Editing a minibinder against SecB

The target is preprotein translocase subunit SecB from Chrysiogenaceae.

Target sequence: MSVAGGVNLLGTMLEGVHYRTRPRYALKDVKGQQDMQMNVNTKHVRLDDEKYKVSLVTGLVFSDEKTAPFVMEVVLSGVFALKGDYDDEDREIILSVNCPSILFPYAREIVANLSMRSEYGAITLPSVNFMEIYQRKKSQGDTPAPESPAEGASQ

Starting binder sequence: QAIRVIDDGDYPYLRFVIMTRLKYFDIEDDPSLSPEERRRRKVEVLRAYAAENPEIDPAVLEAFIARLQ

Backbone model:
């Protein structure tokens, strides 16, 4: 699938931030440190004939709440103008892949900025392949719902 | 520390974790609470959130409660 140019970011909106840390001294009786998990979620809503609002939710959590040093959620949206004759399938890919990919560096910087002053240091989010996420969701829509990866069953 | 990227097929449960943990930290870090009282208050947080968010599967709620302590 080839997506033509004509996607224009008109502006971004930081719609919500939740960031709460525990002081390090509150964790000194806790042994070990669990892996941090990043979840991303995207959605989009049409505003008019050419404009769409695309929302990117980035969450950072630890799997064990007892030892979790912090929790964070960033809700970032962008308004995009889609200029061109796209069929419905191509438009959905633009909105679910291209637009979130344009927003994600902004979310990465917001997370880094929020975290850099914390006791736990700056967090730089890893890369995200939104095409891979889109394709996985399409496959799951054609099959029964998958198990949650956060249950820590295997890995 | 490495950050594991997970599939967001279950966003209502991610928000459930985040929103309840925002309240947990006050409970976990309150030195006046006994361990039993901390657990009780955390259970109340989980049940209150689930009551306001009917998309949360009751089986998932009980699994989160069971993992407390």
């Amino acid at each position: 699938m080839s997506v033509a140019g004509g996607v224009n970011l008109l502006g971004t909106m930081l719609e919500g931030v939740h960031y709460r840390t525990r002081p390090r001294y509150a964790l000194k009786d806790v042994k070990g440190q669990q892996d941090m998990q990043m979840n991303v979620n995207t959605k989009h809503v049409r505003l008019d004939d050419e404009k769409y609002k695309v929302s990117l939710v980035t969450g950072l959590v630890f799997s064990d709440e007892k030892t979790a040093p912090f929790v964070m959620e960033v809700v970032l949206s962008g308004v995009f103008a889609l200029k061109g004759d796209y069929d419905d399938e191509d438009r959905e890919i633009i909105l679910s892949v291209n637009c979130p990919s344009i927003l994600f560096p902004y979310a990465r910087e917001i997370v880094a900025n929020l975290s850099m002053r914390s006791e736990y240091g700056a967090i730089t989010l890893p890369s995200v392949n939104f095409m891979e996420i889109y394709q996985r969701k399409k496959s799951q829509g054609d099959t029964p719902a998958p198990e949650s990866p956060a249950e820590g069953a295997s890995q | 520390q490495a950050i594991r990227v997970i599939d967001d097929g279950d966003y209502p449960y991610l928000r459930f974790v985040i929103m309840t943990r925002l309240k947990y930290f006050d409970i976990e870090d309150d030195p006046s609470l006994s361990p039993e009282e901390r657990r009780r208050r955390k259970v109340e947080v989980l049940r209150a959130y689930a009551a306001e968010n009917p998309e949360i599967d009751p089986a998932v709620l009980e699994a989160f409660i069971a993992r407390l302590q």

All structures and outcomes described here are computed predictions, plausible but not verified by measurement.

1. Does the variant with Tyr11→Phe, Leu22→Ile and Asp29→Glu lose or gain affinity relative to the starting binder? It gains predicted affinity and becomes the current lead. All three edits lie in the binder's first helix. Tyr11 rested against target Asn41 and Val57, whereas Phe only grazes target Asn39. Ile22 keeps target His18 but lets go of Arg20 and Val71. The longer Glu29 retains the salt bridge to target Arg22 and also reaches Pro23. Elsewhere, binder Ile6 adds a backbone hydrogen bond to target Val40. No single edit can be given the credit.

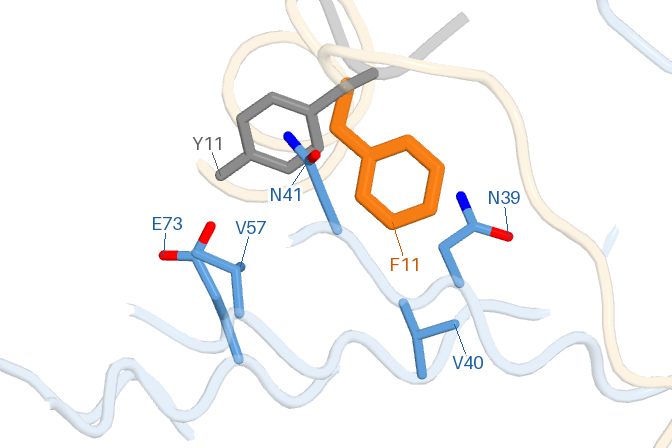
Tyr11→Phe near target Asn39, Asn41 and Val57, with the old side chain gray, the new one orange and target residues blue. Throughout, dashed lines are the polar contacts of just the one model drawn; the text follows the consensus of the predictions, so the two can differ.

2. Suppose Asp26→Leu is introduced: what happens to binding? Predicted binding decreases sharply, and the current lead stands. Asp26, in the binder's first helix, forms a salt bridge with target Arg20. Leucine cannot supply that charge, which may be why the variant has no reliable placement on the target.

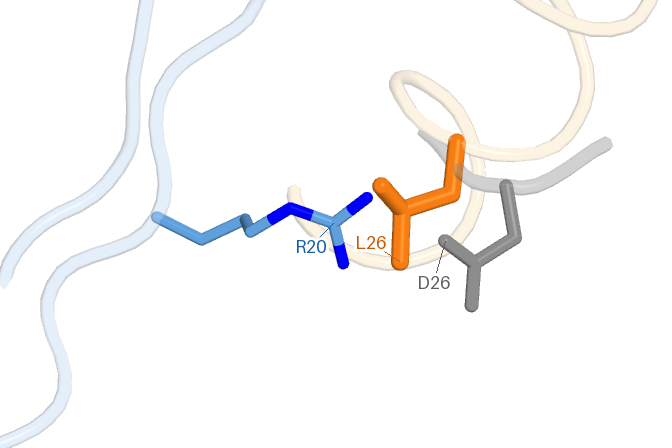
Asp26→Leu beside target Arg20, with the variant laid onto the earlier design's pose.

3. Do Ile6→Lys and Phe11→Ser improve complementarity with the target? No, modelled binding worsens, and neither is kept. On the binder's strand, Lys6 keeps the backbone pairing with target Met38 but loses that with Val40, along with isoleucine's packing against Gln37 and Asn39. Ser11 meets target Asn41 in place of Asn39. A loosened strand is a plausible cause, though the edits are not separated.

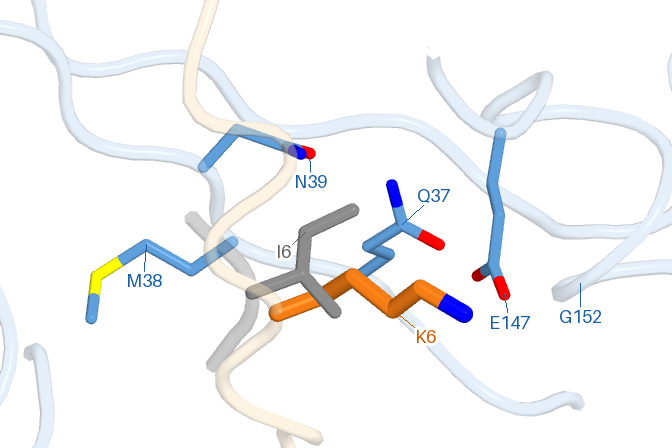
Ile6→Lys with target Gln37, Met38 and Asn39.

4. Is affinity lost or gained with Gly9→Asp, Ile22→Pro and Glu29→Asp? A loss is predicted, so the current lead stays. In a binder loop, Asp9 gives up glycine's faint contact with target Lys137. Pro22 trades target His18 for Arg20 and Val71, while Asp29 holds target Arg22 but no longer reaches Pro23. Proline lacks the amide hydrogen that helices rely on, so helix strain may contribute.

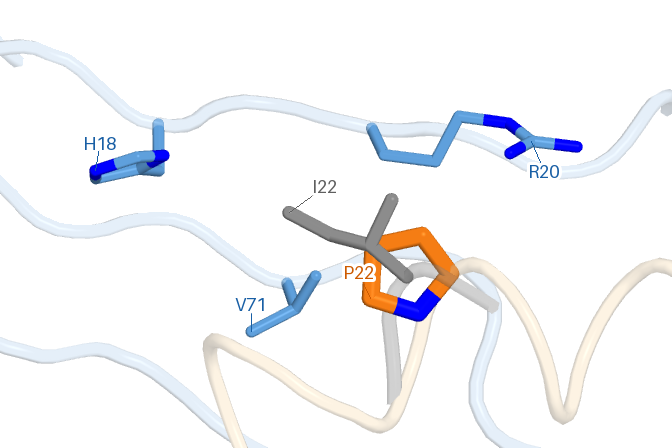
Ile22→Pro among target His18, Arg20 and Val71.

5. What happens to binding if Gly9→Asn and Ile18→Asn go in? It is expected to fall steeply, and both are dropped. Binder Gly9 only brushes target Lys137, but Ile18, in the first helix, lies against target Val61, Val71 and Glu73. No dependable complex emerges for the variant. A polar amide probably suits that largely nonpolar patch poorly, although the loop edit may share the blame.

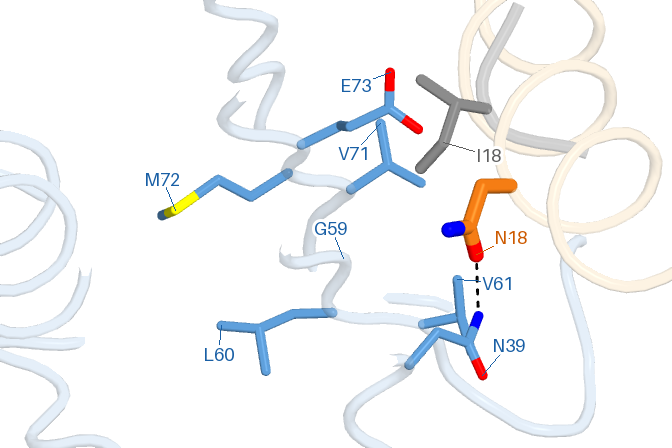
Ile18→Asn with target Val61, Val71 and Glu73.

6. Does Phe25→Leu improve the fit at the interface? No, predicted binding worsens greatly, and Phe25 stays. From the binder's first helix, its ring spreads across target Arg20, Thr21, Arg22, Phe70 and Val71. The leucine variant cannot be placed with confidence, suggesting that this site needs a broad, flat side chain as well as a hydrophobic one.

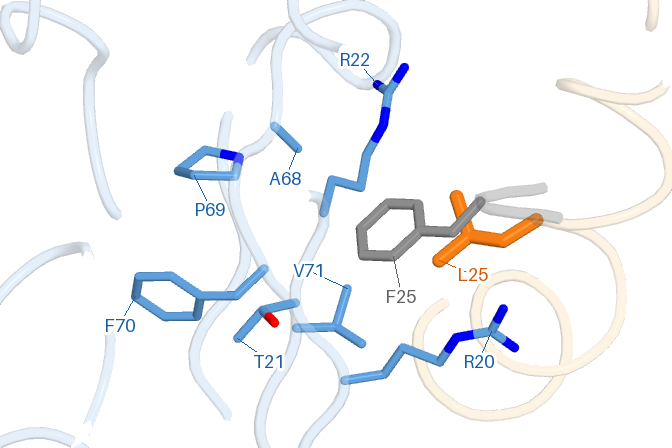
Phe25→Leu with target Arg20, Thr21, Arg22, Phe70 and Val71.

7. Does the variant with Phe11→Ala, Ile22→Leu and Glu29→Asp lose or gain affinity? It loses a great deal of predicted affinity and is set aside. Ala11 touches target Asn41, Leu22 recovers target Val71 and Arg20, and Asp29 keeps target Arg22 without Pro23. Binder Ile6 loses its backbone bond to target Val40. Two edits restore starting residues, so the drop may reflect both undoing step 1 and removing the ring at position 11.

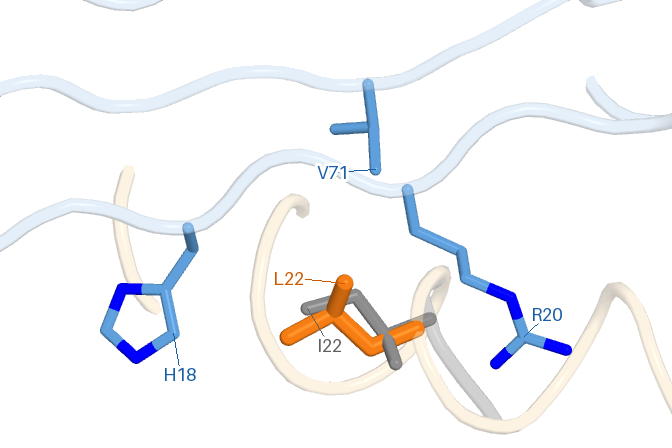
Ile22→Leu beside target His18, Arg20 and Val71.

8. If Val17→Tyr is introduced, what happens to binding? Computed binding stays about the same, and the current lead is retained. Valine, in the binder's first helix, only skims target Val61. Tyrosine packs against it and hydrogen-bonds to the backbone of target Phe62. However, binder Arg21 loses its own bond to that backbone, so gain and loss may cancel.

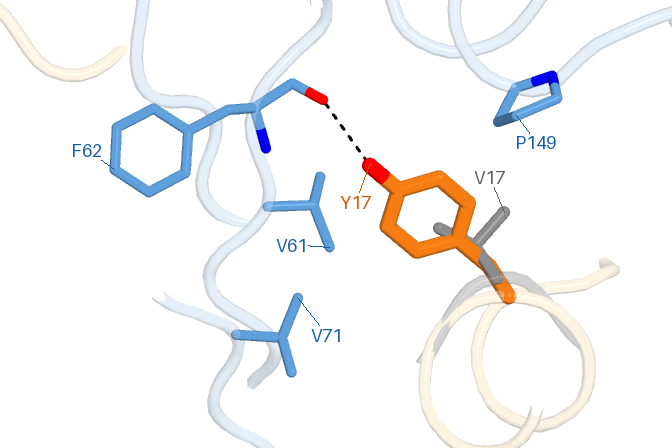
Val17→Tyr near target Val61, Phe62 and Val71.

9. Does Arg21→Leu make the interface more complementary? No, modelled binding is far worse, and the edit is discarded. Binder Arg21 reaches from the first helix to hydrogen-bond with the backbone of target Phe62 and lie along Glu65 and Val71. The variant finds no convincing binding position, perhaps because leucine's side chain is shorter, uncharged and unable to donate that bond.

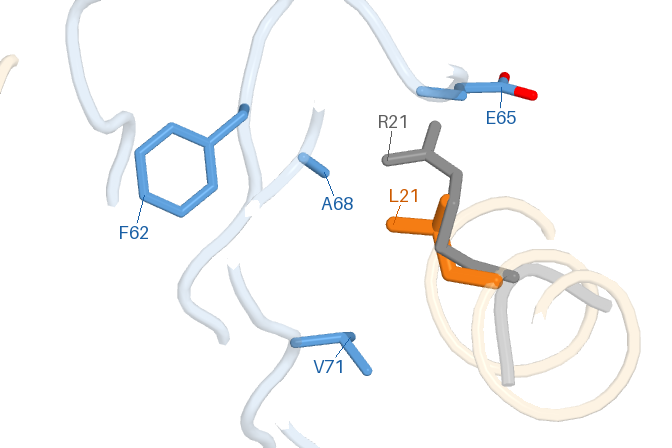
Arg21→Leu with target Phe62, Glu65 and Val71.

10. Does Ile6→Trp cost or add affinity relative to the current lead? It is predicted to cost a great deal, so Ile6 remains. This binder residue pairs its backbone with target Met38 and Val40 while its side chain covers Gln37 and Asn39. With tryptophan, the binder's placement is uncertain. The bulky ring may disturb a pairing that suits the compact, β-branched isoleucine.

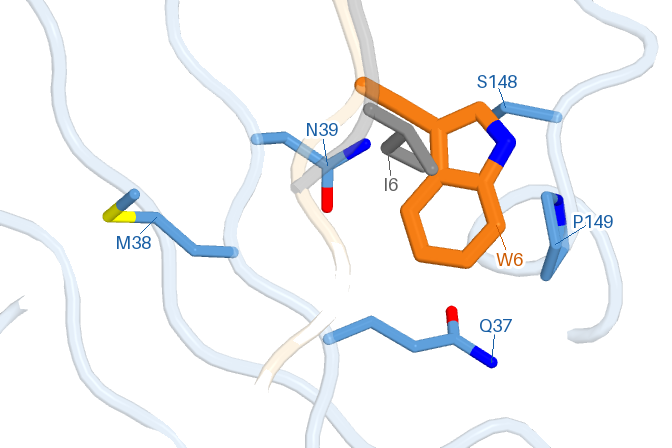
Ile6→Trp beside target Gln37, Met38 and Asn39.

11. What becomes of binding with Ile3→Thr and Lys42→Arg? Predicted binding decreases greatly, and neither is adopted. Ile3, just before the binder's strand, nestles against target Met36, Met38 and Pro126. Lys42, in its second helix, forms a salt bridge with target Glu65. The variant yields no trustworthy arrangement. Since arginine preserves the charge, the smaller, more polar threonine is the likelier culprit, but this step does not isolate it.

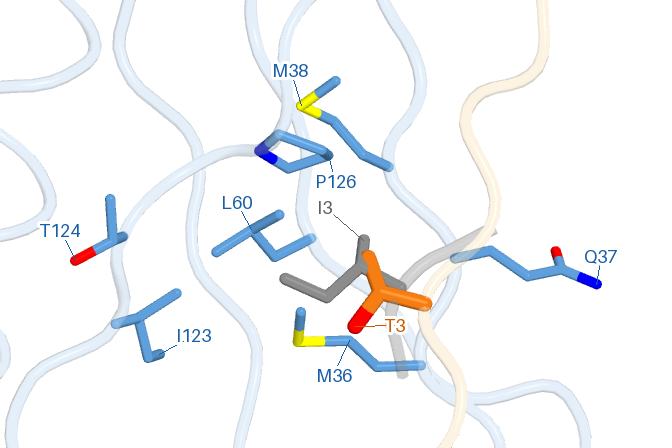
Ile3→Thr with target Met36, Met38 and Pro126.

12. Do Ile6→Phe, Ile18→Val and Glu29→Asn improve complementarity? No, computed binding worsens severely, and the current lead holds. Phe6 preserves isoleucine's strand contacts. Val18 leaves target Val61, Val71 and Glu73 for Asn39, and Asn29 replaces the salt bridge to target Arg22 with a hydrogen bond. The binder shifts, and reduced packing and charge pairing along its first helix may together explain the loss.

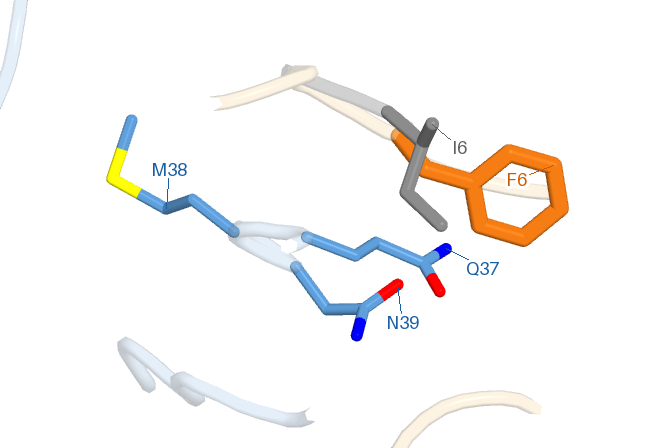
Ile6→Phe against target Gln37, Met38 and Asn39.

13. Does the variant with Val5→Asn and Glu29→Ala lose or gain affinity? It loses predicted affinity and is not carried forward. On the binder's strand, Val5 sits against target Met38 and Pro126, whereas polar Asn5 hardly reaches Met38. Ala29 gives up target Arg22 and Pro23, and binder Ile6 loses its backbone bond to target Val40. Either edit could be responsible.

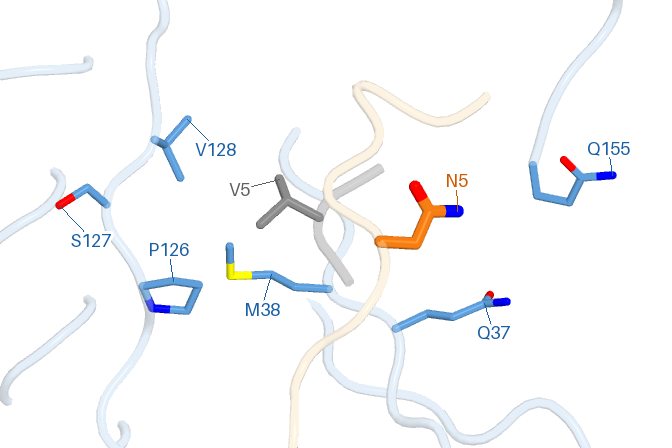
Val5→Asn near target Met38 and Pro126.

14. Suppose Val17→Tyr and Phe64→Asn are introduced together: what happens to binding? Predicted binding increases, and this variant becomes the current lead. The binder shifts, and Tyr17 packs against target Val61 and Glu65 while bonding to the Phe62 backbone. Position 64, in the binder's third helix, has no lasting target contact before or after. Tyr17 alone was neutral in step 8, so Asn64 makes the difference in this setting, although its contacts do not show how.

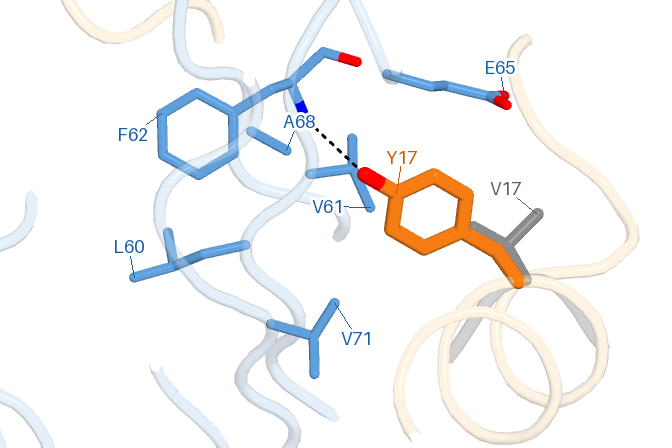
Val17→Tyr with target Val61, Phe62 and Glu65.

15. Does Leu14→Ala improve complementarity with the target? Yes, modelled binding improves greatly, making this the current lead. Leucine, in the binder's first helix, pressed against target Asn39 and Gly59, while alanine just grazes target Asn41 and Val57. The binder repositions: its Val5 gains target Pro126, and its Asp7 and Gly9 gain backbone hydrogen bonds to target Lys137 and Asn41, respectively. Some other contacts go, but leucine's bulk probably stood in the way of a better overall fit.

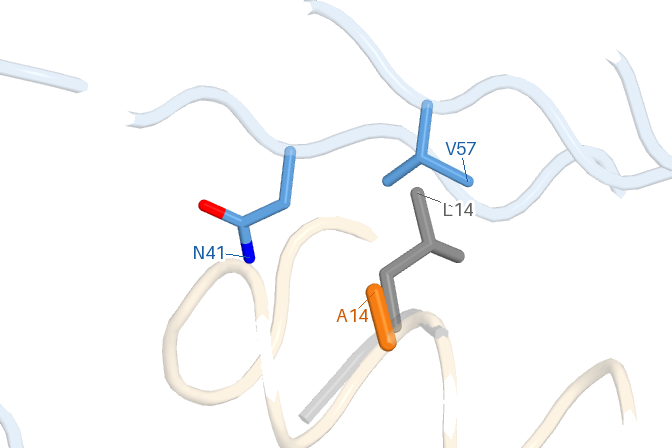
Leu14→Ala near target Asn41 and Val57, with the old binder laid onto the new pose.

16. Is affinity lost or gained with Lys42→Ala? A large loss is predicted, so Lys42 stays. Alanine removes the salt bridge from the binder's second helix to target Glu65 and makes no steady contact of its own. Binder Arg21 pairs with that glutamate instead, apparently without making up for the lysine.

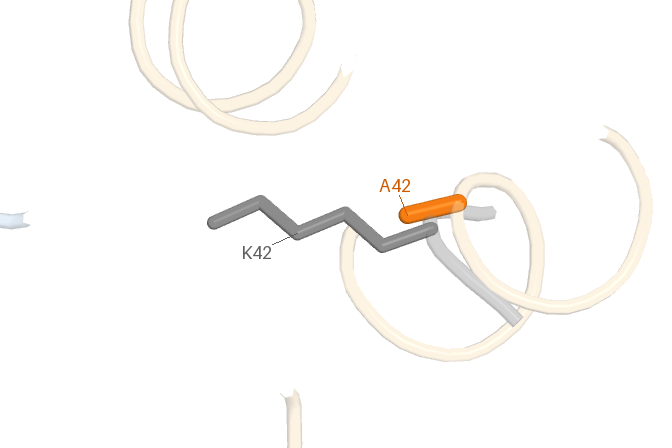
Lys42→Ala, with the old binder laid onto the new pose and no target residue close enough to draw.

17. What happens to binding with Asp8→Trp, Asp26→Gly and Arg67→Gln? It is expected to decrease, and all three are dropped. In the binder's loop, Trp8 exchanges a backbone bond to target Asn41 for packing along target Pro146 to Pro149. Gln67 bonds to target Ser148, where arginine merely brushed the target's last residues. Gly26 loses the salt bridge to target Arg20. That loss echoes step 2 and may outweigh the new contacts, especially as glycine also tends to destabilize helices.

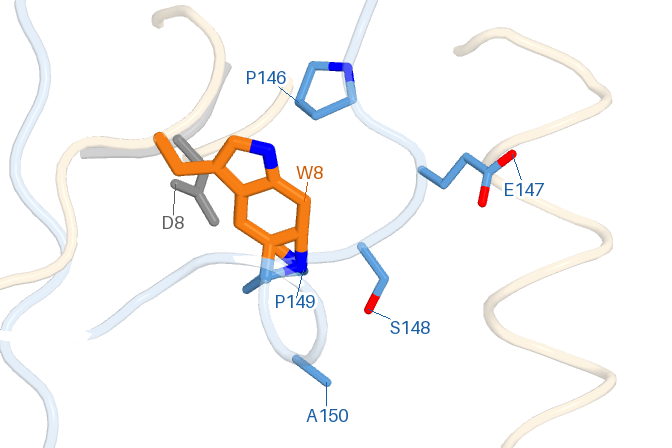
Asp8→Trp alongside target Pro146, Glu147, Ser148 and Pro149.

18. Does Glu28→Phe improve the fit? No, predicted binding is essentially unchanged, and the current lead keeps Glu28. Both side chains reach from the binder's first helix to target Glu65 and Lys66. Phenylalanine removes a close approach of negative charges, but it may also forfeit attraction to the target lysine, leaving no net benefit.

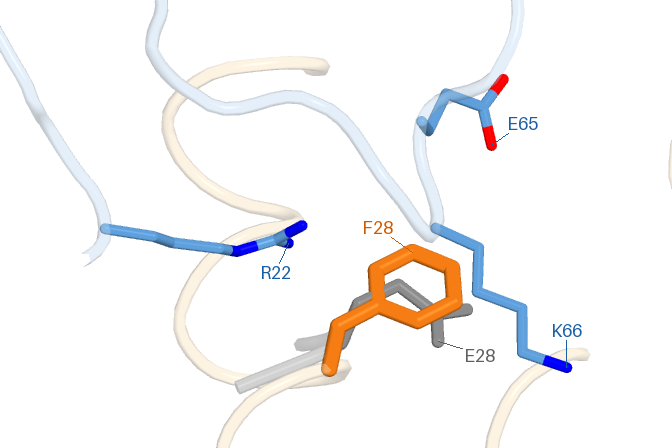
Glu28→Phe near target Arg22, Glu65 and Lys66.

19. Does the variant with Ile3→Ala, Val5→Ile and Asp7→Gln lose or gain affinity? Predicted affinity drops heavily, and the current lead stands. Ala3 scarcely reaches target Met36 and Met38 and loses Pro126, whereas Ile5 keeps valine's partners. In the binder's loop, Gln7 still touches target Ile133 but loses the salt bridge to Arg136 and the backbone bond to Lys137. The binder shifts, and the contacts point to its positions 3 and 7 without distinguishing between them.

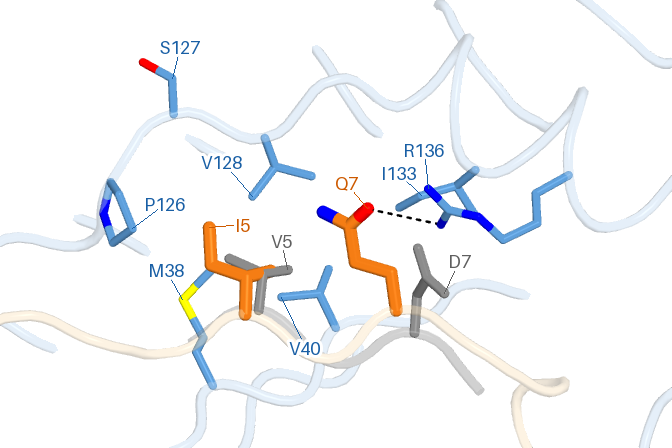
Asp7→Gln and Val5→Ile with target Met38, Pro126, Ile133 and Arg136.

The best design overall comes from step 15 and is predicted to bind far better than the starting binder. It carries Tyr11→Phe, Leu14→Ala, Val17→Tyr, Leu22→Ile, Asp29→Glu and Phe64→Asn.

Final binder sequence: QAIRVIDDGDFPYARFYIMTRIKYFDIEEDPSLSPEERRRRKVEVLRAYAAENPEIDPAVLEANIARLQ

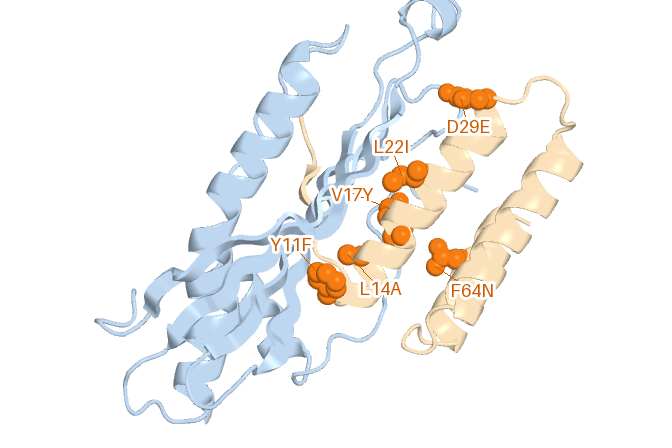
The whole final complex, with the target pale blue, the binder pale orange and side chains that differ from the start as orange spheres.

The predictions favor a binder that pairs a short strand with target Met36, Met38 and Val40, supported by branched hydrophobic side chains at binder positions 3, 5 and 6. The following loop offers Asp7 to target Arg136, and backbone hydrogen bonds to target Asn41 and Lys137.

Along the binder's first helix, they favor a small residue at 14, isoleucine at 18 and 22, and aromatic rings at 11 (against target Val57) and 25 (against target Phe70 and Val71). Binder Tyr17 brings a gain only in company with Asn64. The favored charges complement the target's: binder Asp26 and Glu29 face target Arg20 and Arg22, binder Arg15 faces target Glu73, and binder Lys42 faces target Glu65.

On the binder, single edits argue against tryptophan at 6, leucine at 25, and removing the charge at 26 or 42. Leucine at 21 is also disfavored, though it was tried only before the binder shifted. Combined edits suggest, less firmly, avoiding smaller or more polar residues at 3, 5 and 18, and proline at 22. Added contacts alone do not ensure better predicted binding, and trimming a side chain can help when it lets the rest of the interface settle.